# Substitutions in an antibody Fv directed at a STAS protein

The target is the sulfate transporter/antisigma-factor antagonist STAS from Pseudomonadota.

Target sequence: MTVNQSGSCVTMIFRDNDKIIVQGPVTIDNVVLLTQNGIALFEDQPLTIDLEKVSEVDSTIISMLLEWLRATRKHAHTLQFVNMPSSLISLIQLYGMAELIPLSVSPVIDQGSSLI

Starting Fv, numbered sequentially along each of VH and VL: VH: EVQLVESGGGLVQPGGSLRLSCAASGFYFKYLQMNWVRQAPGKGLEWVGEIGNEDNGGTTHYAESVKGRFTISRDDSKNSLYLQMNSLKTEDTAVYYCARKGFVVSDKDGSPIEKKPWGQGTTVTVSS VL: DIVMTQTPLSLSVTPGQPASISCKSSQSLLDLNGNTDLNWVLQKPGQSPQRLIYEVSNRLSGVPDRFSGSGSGTDFTLKISRVEAEDVGVYYCMQSLEFMTFGQGTKLEIK

Modelled complex:
Amino acid sequence: MTVNQSGSCVTMIFRDNDKIIVQGPVTIDNVVLLTQNGIALFEDQPLTIDLEKVSEVDSTIISMLLEWLRATRKHAHTLQFVNMPSSLISLIQLYGMAELIPLSVSPVIDQGSSLI
Amino acid sequence: EVQLVESGGGLVQPGGSLRLSCAASGFYFKYLQMNWVRQAPGKGLEWVGEIGNEDNGGTTHYAESVKGRFTISRDDSKNSLYLQMNSLKTEDTAVYYCARKGFVVSDKDGSPIEKKPWGQGTTVTVSS
Amino acid sequence: DIVMTQTPLSLSVTPGQPASISCKSSQSLLDLNGNTDLNWVLQKPGQSPQRLIYEVSNRLSGVPDRFSGSGSGTDFTLKISRVEAEDVGVYYCMQSLEFMTFGQGTKLEIK
Repeated sequence: MTVNQSGSCVTMIFRDNDKIIVQGPVTIDNVVLLTQNGIALFEDQPLTIDLEKVSEVDSTIISMLLEWLRATRKHAHTLQFVNMPSSLISLIQLYGMAELIPLSVSPVIDQGSSLI
Repeated sequence: EVQLVESGGGLVQPGGSLRLSCAASGFYFKYLQMNWVRQAPGKGLEWVGEIGNEDNGGTTHYAESVKGRFTISRDDSKNSLYLQMNSLKTEDTAVYYCARKGFVVSDKDGSPIEKKPWGQGTTVTVSS
Repeated sequence: DIVMTQTPLSLSVTPGQPASISCKSSQSLLDLNGNTDLNWVLQKPGQSPQRLIYEVSNRLSGVPDRFSGSGSGTDFTLKISRVEAEDVGVYYCMQSLEFMTFGQGTKLEIK
């Protein structure tokens, strides 16, 4: 996390190969810019969004995740969200969005499919 | 793979018109602001104008040198960017580049690489 | 509009000697996230422009460590510690915070 001359924490979004990493607070003050910057990193390939280093959330992060999912709707790949902080998982569940924003699960694979 | 391919350049007389095209692929074109940049022979790079994405309403802005004569448009269903150039002057002779804001990613070694921000260019020559 | 002003416009350097290029912006290049949108671009003879430095001082992959960027506020500098023959070309500072504007370019030649 980079602190600018004003002493504010800086939220970063950057790409590491096929991962997009979000680092820092995601709040109403930065969510529109982060949403746009994230889509600018998207390509027609499978991409993973790593949320482990998100330090603060409010409900606007849900709008960011939904817009990202909407943006991929007409493309031949999907986004995966991994390492969601527990606070984000709680927000998604509180707002009833778990059907729209897939929460990570570990599938059990044998001769059949796994169910959630 | 990201690609930006400009076309439609050619020889035209002063006062004439020409339309340039840019075919984009490999990225989410409709969500990005797009730009035209040009370079006259032996001169530096010059921004020509921009067009916003759908959420911006497709708002355009132009360099003062081309305002009123050039029009930028886009067709998101075709991943295409256009530059309509009217009332061409000899000063408009240049290579024209279709451009997006570049961004830096880490490759598998952690090294910072840039995803392609502009195409190869198309040449416009305005002479009598 | 943000105006980018480079000095010098031409630079002739003996191989192995240092070079320094200055860029001034007409206003702050600081974005809302605290990053400074100042880039250095090189156009080698007969080639398309390529970015060397992003966010003032960060080298892209494949850019030799003899290239360094520095600066703050509106004043920025590109330094080449030991110029080599492959470094010839035109160097531009560029910002894309507001539109996309370039300095006039600095032509680097070997003497």

Every structure and binding outcome described here is a computed prediction, not a measurement.

1. VH K30D is predicted to help binding greatly. Lys30, in CDR-H1, holds its positive charge close to target Lys74. Asp30 instead forms a salt bridge with that lysine and a hydrogen bond to target His75. Turning repulsion into attraction probably explains the gain, although the pose also shifts and VH Val2 leaves target Glu43. This variant becomes the current lead.

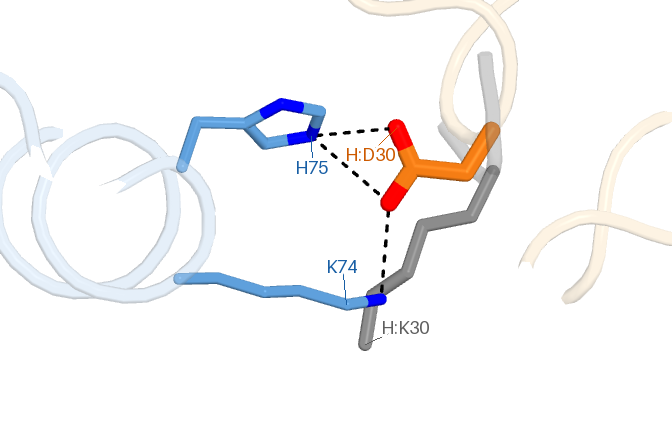
VH K30D beside target Lys74 and His75, with the old side chain gray, the new one orange and target residues blue. The close-ups each come from a single predicted structure, whose polar contacts are dashed; the text goes by what most predictions agree on, which may be fewer bonds.

2. Carrying VH S106Y, the binder is expected to attach about as firmly as the current lead, which is retained. Ser106, in CDR-H3, shares a backbone hydrogen bond with target Asn17. In a shifted pose, Tyr106 instead lies against target Gln5 and Phe14 and hydrogen-bonds to the glutamine, apparently an even exchange.

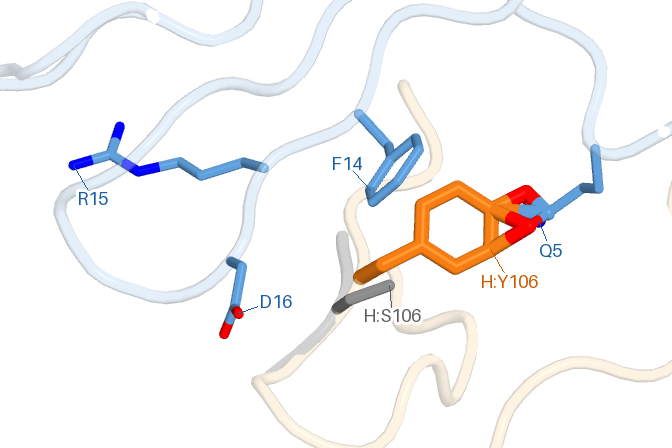
VH S106Y with target Gln5, Phe14, Arg15 and Asp16.

3. The binder with VH G26L falls far short of the current lead in predicted binding and is set aside. The backbone of Gly26, in CDR-H1, hydrogen-bonds to target Asp44, whereas Leu26 finds no lasting partner. The pose moves, adding contacts elsewhere but breaking the salt bridge from VH Lys115 to target Glu43. The loop may need the small size or backbone freedom of glycine.

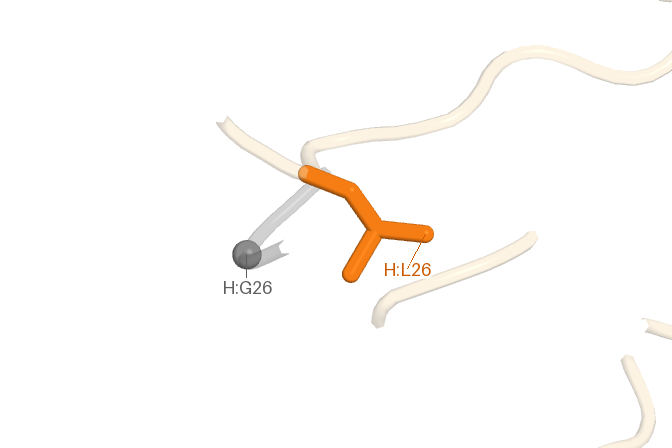
VH G26L, with the old binder laid onto the new pose and no target residue near enough to draw.

4. VH D30H gives what is predicted to be a much poorer binder, so Asp30 stays. The variant has no reliable pose to inspect. Histidine is bulkier and mostly uncharged, and presumably cannot replace the carboxylate that engages target Lys74 and His75.

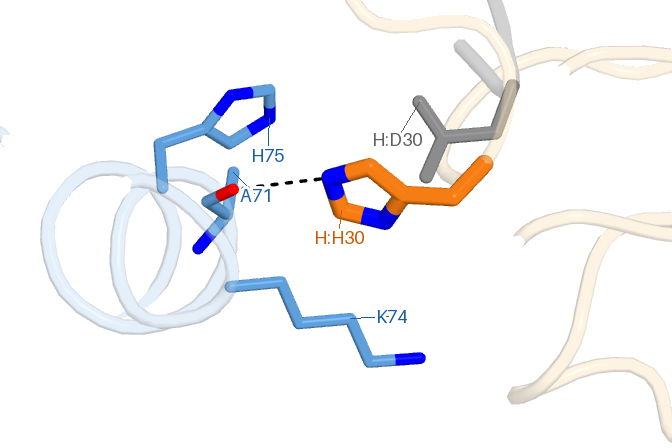
VH D30H with target Ala71, Lys74 and His75.

5. Swapped into the current lead, VH Y31I/S106T severely impairs modelled binding and is dropped. In the lead, Tyr31 of CDR-H1 rests on the helical target residues Ile39 and Ala71, while Ser106 bonds to the backbone of target Asn17. The variant cannot be placed with confidence. Both new side chains are beta-branched and might disturb their loops, but their effects cannot be separated.

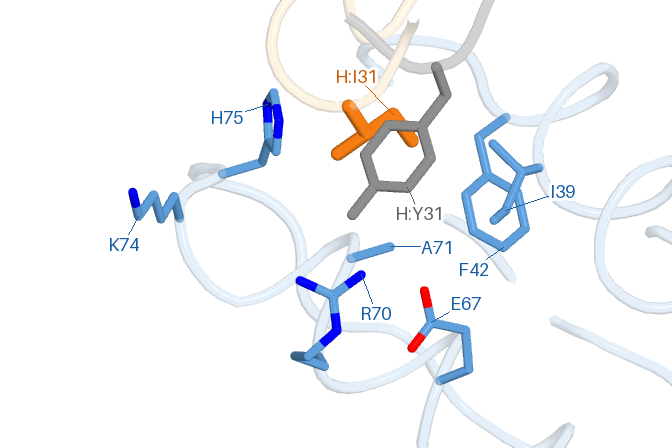
VH Y31I with target residues including Ile39, Glu67, Arg70 and Ala71.

6. With the current lead as the baseline, VH Y28V lowers predicted affinity and is not kept. Tyr28, in CDR-H1, nestles among target Ile39, Phe42, Ala71, Thr72, His75 and His77, and hydrogen-bonds to His77. Valine reaches only Phe42 and seems too small for the site. As the pose shifts, VH Asp55 gains a salt bridge to target Arg70, but those to target Lys74 and Glu43 are lost.

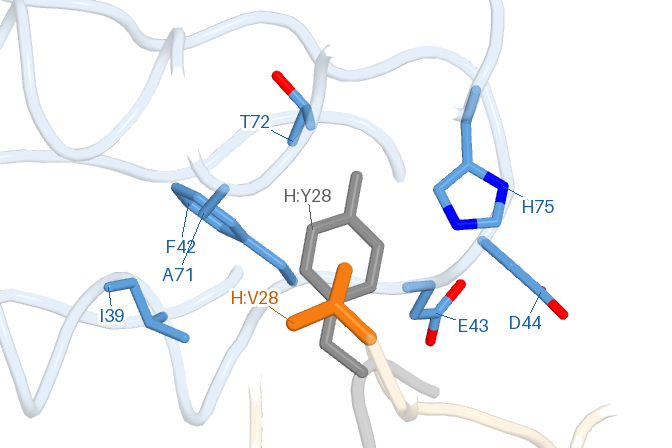
VH Y28V with target residues including Ile39, Phe42, Ala71 and His75.

7. VH R100L appears to hurt computed binding, and the lead is unchanged. Neither arginine nor leucine at this CDR-H3 position touches the target consistently, so direct contacts do not explain the result. The pose does shift, bringing VH Lys108 against target Phe14, which suggests that Arg100 may help to position the loop.

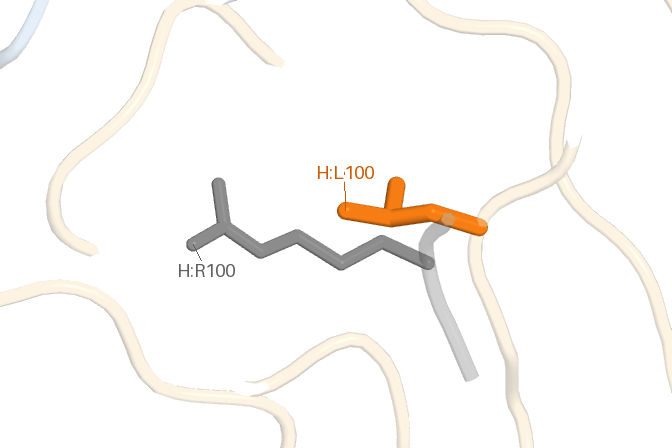
VH R100L, with no target residue near enough to draw.

8. Carrying VH K115R/VL M100L, the binder is predicted to attach more firmly, and it becomes the current lead. In an adjusted pose, VH Arg115 of CDR-H3 keeps the salt bridge that lysine makes with target Glu43, despite lying near the like charge of target Arg15. VL position 100, in CDR-L3, has no persistent contact before or after. The guanidinium group may pair better with glutamate, or leucine may act within the Fv; neither substitution can be credited alone.

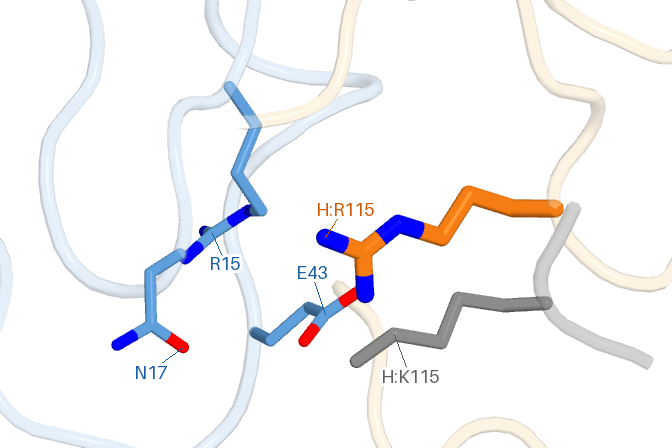
VH K115R with target Arg15, Asn17 and Glu43.

9. The binder with VH F27W underperforms the current lead in predicted binding by a wide margin and is discarded. Phe27, in CDR-H1, only grazes target Phe42, Glu43 and Asp44, and tryptophan is similarly peripheral. Its neighbors lose more as the pose moves: VH Gly26 gives up its bond to target Asp44, and VH Tyr28 its contact with target Ile39 and bond to His77. The larger ring probably displaces the loop.

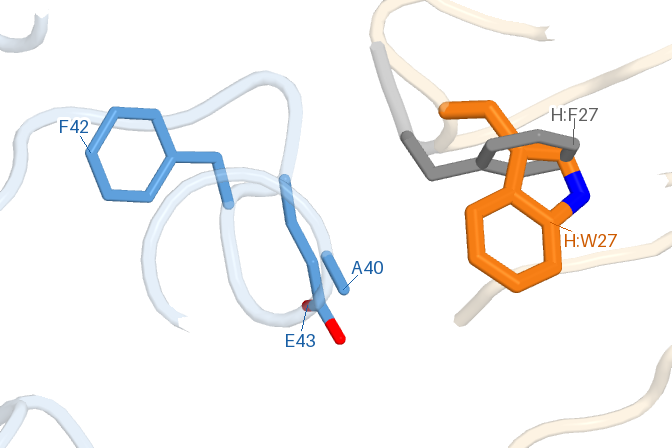
VH F27W with target Ala40, Phe42 and Glu43.

10. VH F27I yields a poorer binder by prediction, so Phe27 remains. Isoleucine still brushes target Phe42 and Asp44, and VH Tyr28 gains contact with target Glu43. These small changes do not account for the decline, though phenylalanine may support the loop's shape better than either replacement.

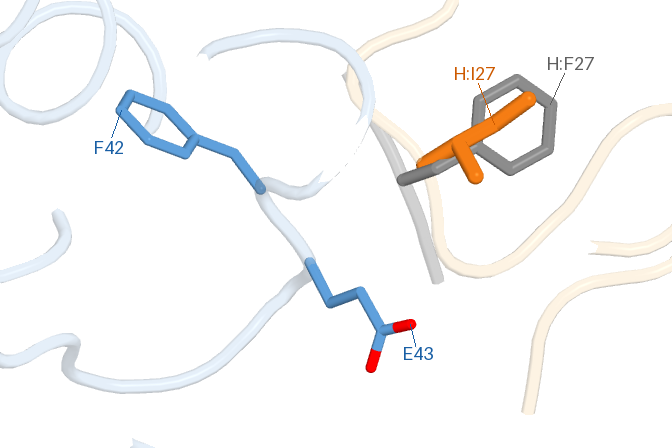
VH F27I with target Phe42 and Glu43.

11. Introduced into the current lead, VH Y28R sharply impairs predicted binding and is not retained. No dependable pose emerges. A flexible, charged side chain is probably a poor substitute for the ring that lies against target Ile39, Phe42 and Ala71.

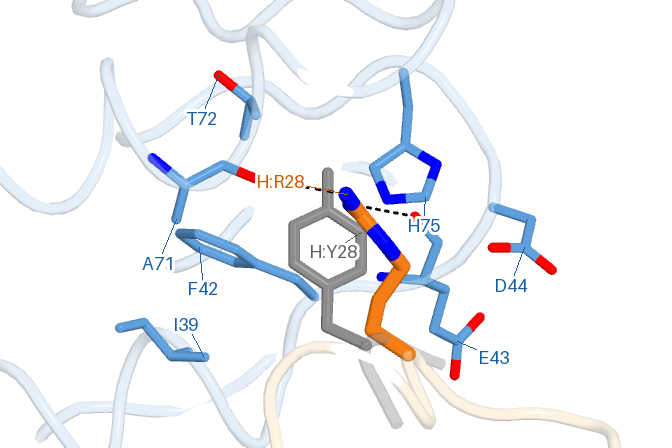
VH Y28R with target residues including Ile39, Phe42, Ala71 and His75.

12. Relative to the current lead, VH Y28N greatly lowers computed affinity, and Tyr28 again stays. The binder's placement is uncertain. Asparagine can form hydrogen bonds, but it is probably too short and polar to span the target surface from Ile39 to His77 as tyrosine does.

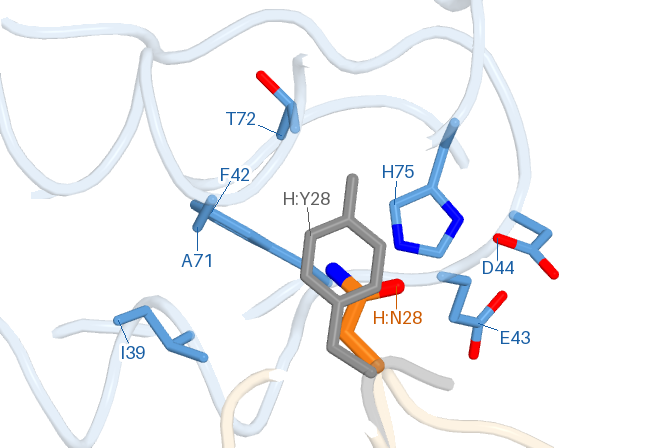
VH Y28N with target residues including Ile39, Phe42, Thr72 and His75.

13. VH D30S is predicted to hurt binding badly and is set aside. The modelled complex is too uncertain to yield contacts. Serine is small and polar but cannot form a salt bridge with target Lys74. Together with the histidine result, this suggests that the negative charge of Asp30 matters in itself.

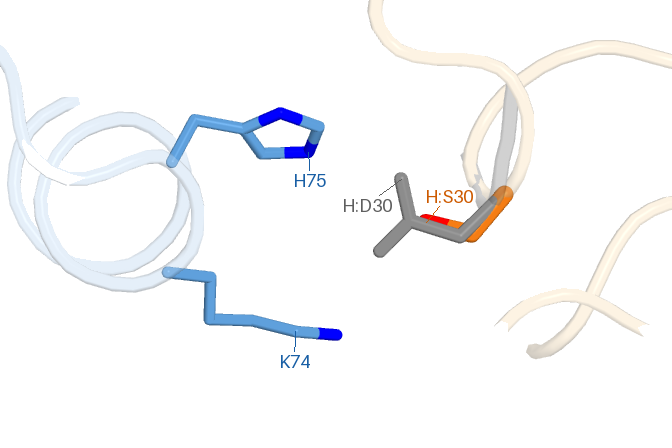
VH D30S with target Lys74 and His75.

14. With VH F103V, the binder is expected to attach far more firmly, and this variant becomes the current lead. Phe103, in CDR-H3, contacts target Ala40, whereas valine sits against both Ala40 and Leu41 on the same helix. VH Arg100 now hydrogen-bonds to the backbone of target Ala40, VL Asp31 meets target Leu33, and VL Asn33 pairs backbones with target Thr11. The smaller side chain may let both chains settle closer, outweighing the loss of the bond from VH Gly26 to target Asp44.

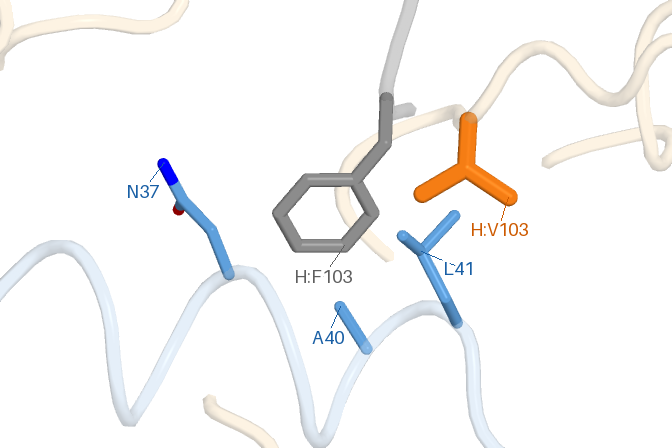
VH F103V with target Asn37, Ala40 and Leu41.

15. The binder with VH Y28L/N53H trails the current lead in predicted binding and is dropped. Leu28 keeps target Phe42, Ala71 and His75 and adds Glu43, but loses Ile39, Thr72 and His77. In CDR-H2, Asn53 skims target Gln36, while His53 has no regular partner. New contacts from VH Tyr31 and Leu32 evidently do not compensate. Loss of the tyrosine is a plausible cause, but a contribution from His53 cannot be excluded.

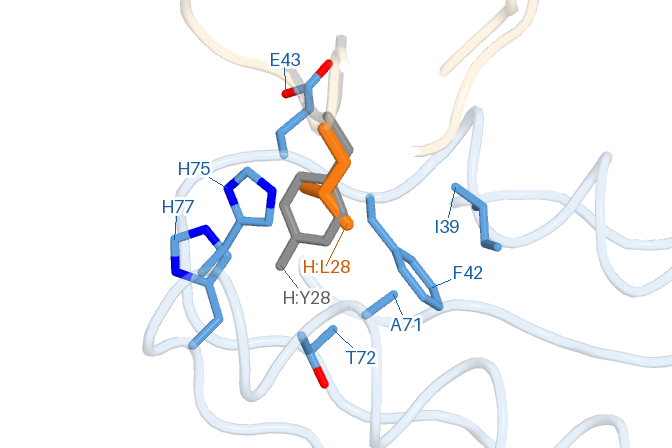
VH Y28L with target residues including Phe42, Glu43, Ala71, His75 and His77.

16. VH S106Y, now in the updated background, is predicted to be on par with the current lead, which keeps serine. Tyrosine preserves the backbone hydrogen bonds to target Arg15 and Asn17 and exchanges contact with target Asp16 for Phe14, while VH Val103 leaves target Leu41. Recognition through the main chain may explain why either side chain is tolerated.

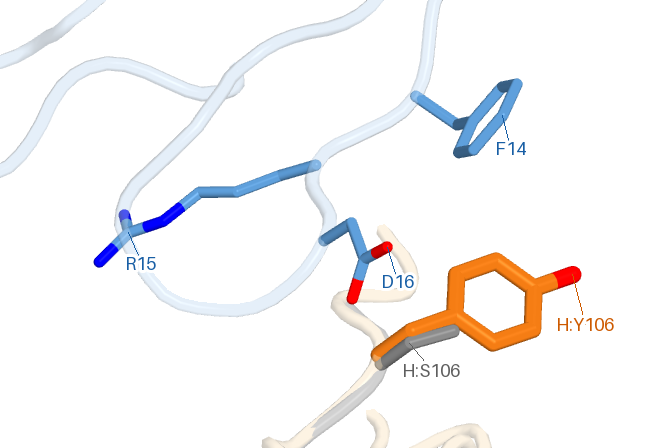
VH S106Y with target Phe14, Arg15 and Asp16.

17. Swapped into the current lead, VL L32S/N33D strongly impairs modelled binding and is not adopted. In CDR-L1, Leu32 lightly touches target Asp29, Asn30 and Leu33, while Asn33 hydrogen-bonds to target Asn30 and the Thr11 backbone. The new residues reach only target Leu33, and VL Asn35 also loses its bond to target Thr11. Either the reduced nonpolar surface or the added charge could unseat the loop.

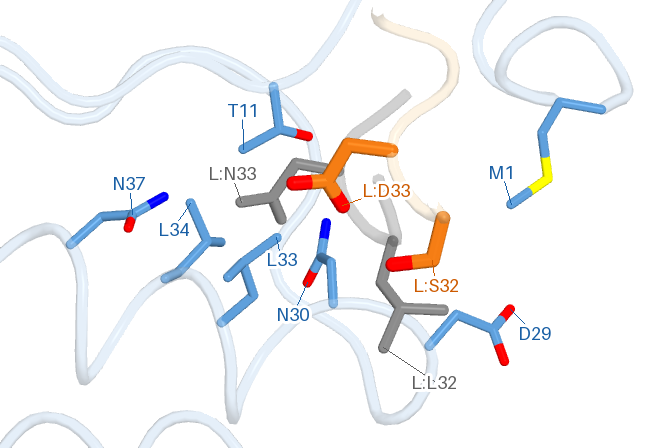
VL L32S/N33D with target residues including Thr11, Asp29, Asn30 and Leu33.

The best design overall is variant 14, which carries VH K30D/F103V/K115R and VL M100L. It is predicted to bind far better than the starting Fv, and its interface is modelled with confidence.

Final sequence: VH: EVQLVESGGGLVQPGGSLRLSCAASGFYFDYLQMNWVRQAPGKGLEWVGEIGNEDNGGTTHYAESVKGRFTISRDDSKNSLYLQMNSLKTEDTAVYYCARKGVVVSDKDGSPIERKPWGQGTTVTVSS VL: DIVMTQTPLSLSVTPGQPASISCKSSQSLLDLNGNTDLNWVLQKPGQSPQRLIYEVSNRLSGVPDRFSGSGSGTDFTLKISRVEAEDVGVYYCMQSLEFLTFGQGTKLEIK

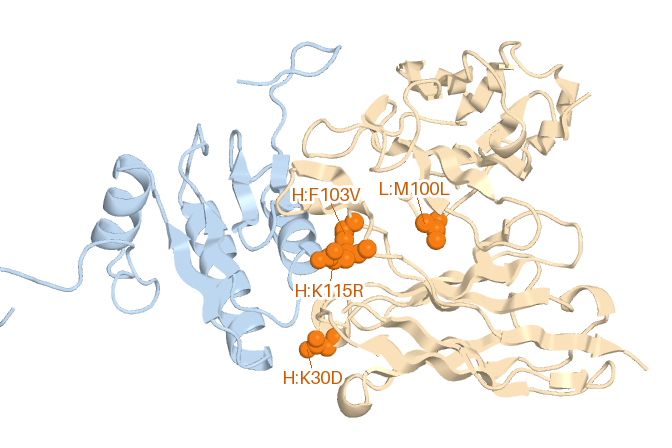
The final complex, with the target pale blue, the binder pale orange and side chains that differ from the start as orange spheres.

The predictions favor a CDR-H1 that combines aromatic packing with complementary charge. VH Tyr28 fills the site bounded by target Ile39, Phe42, Ala71 and His77, VH Tyr31 packs alongside it, and VH Asp30 pairs with target Lys74. Glycine at VH 26 and phenylalanine at VH 27 are preferred, probably for loop shape.

In CDR-H3, they favor a compact valine at VH 103 against target Ala40 and Leu41, and arginine at VH 100. A positive side chain at VH 115 pairs with target Glu43, with the gain from arginine seen only alongside VL Leu100. VH 106 bonds through its backbone and accepts serine or tyrosine. CDR-L1 fares better with VL Leu32 and Asn33 kept together near target Thr11, Asn30 and Leu33.

The predictions argue against nonaromatic residues at VH 28, positive or neutral ones at VH 30, extra bulk at VH 26, 27 or 103, and the combination VH Y31I/S106T.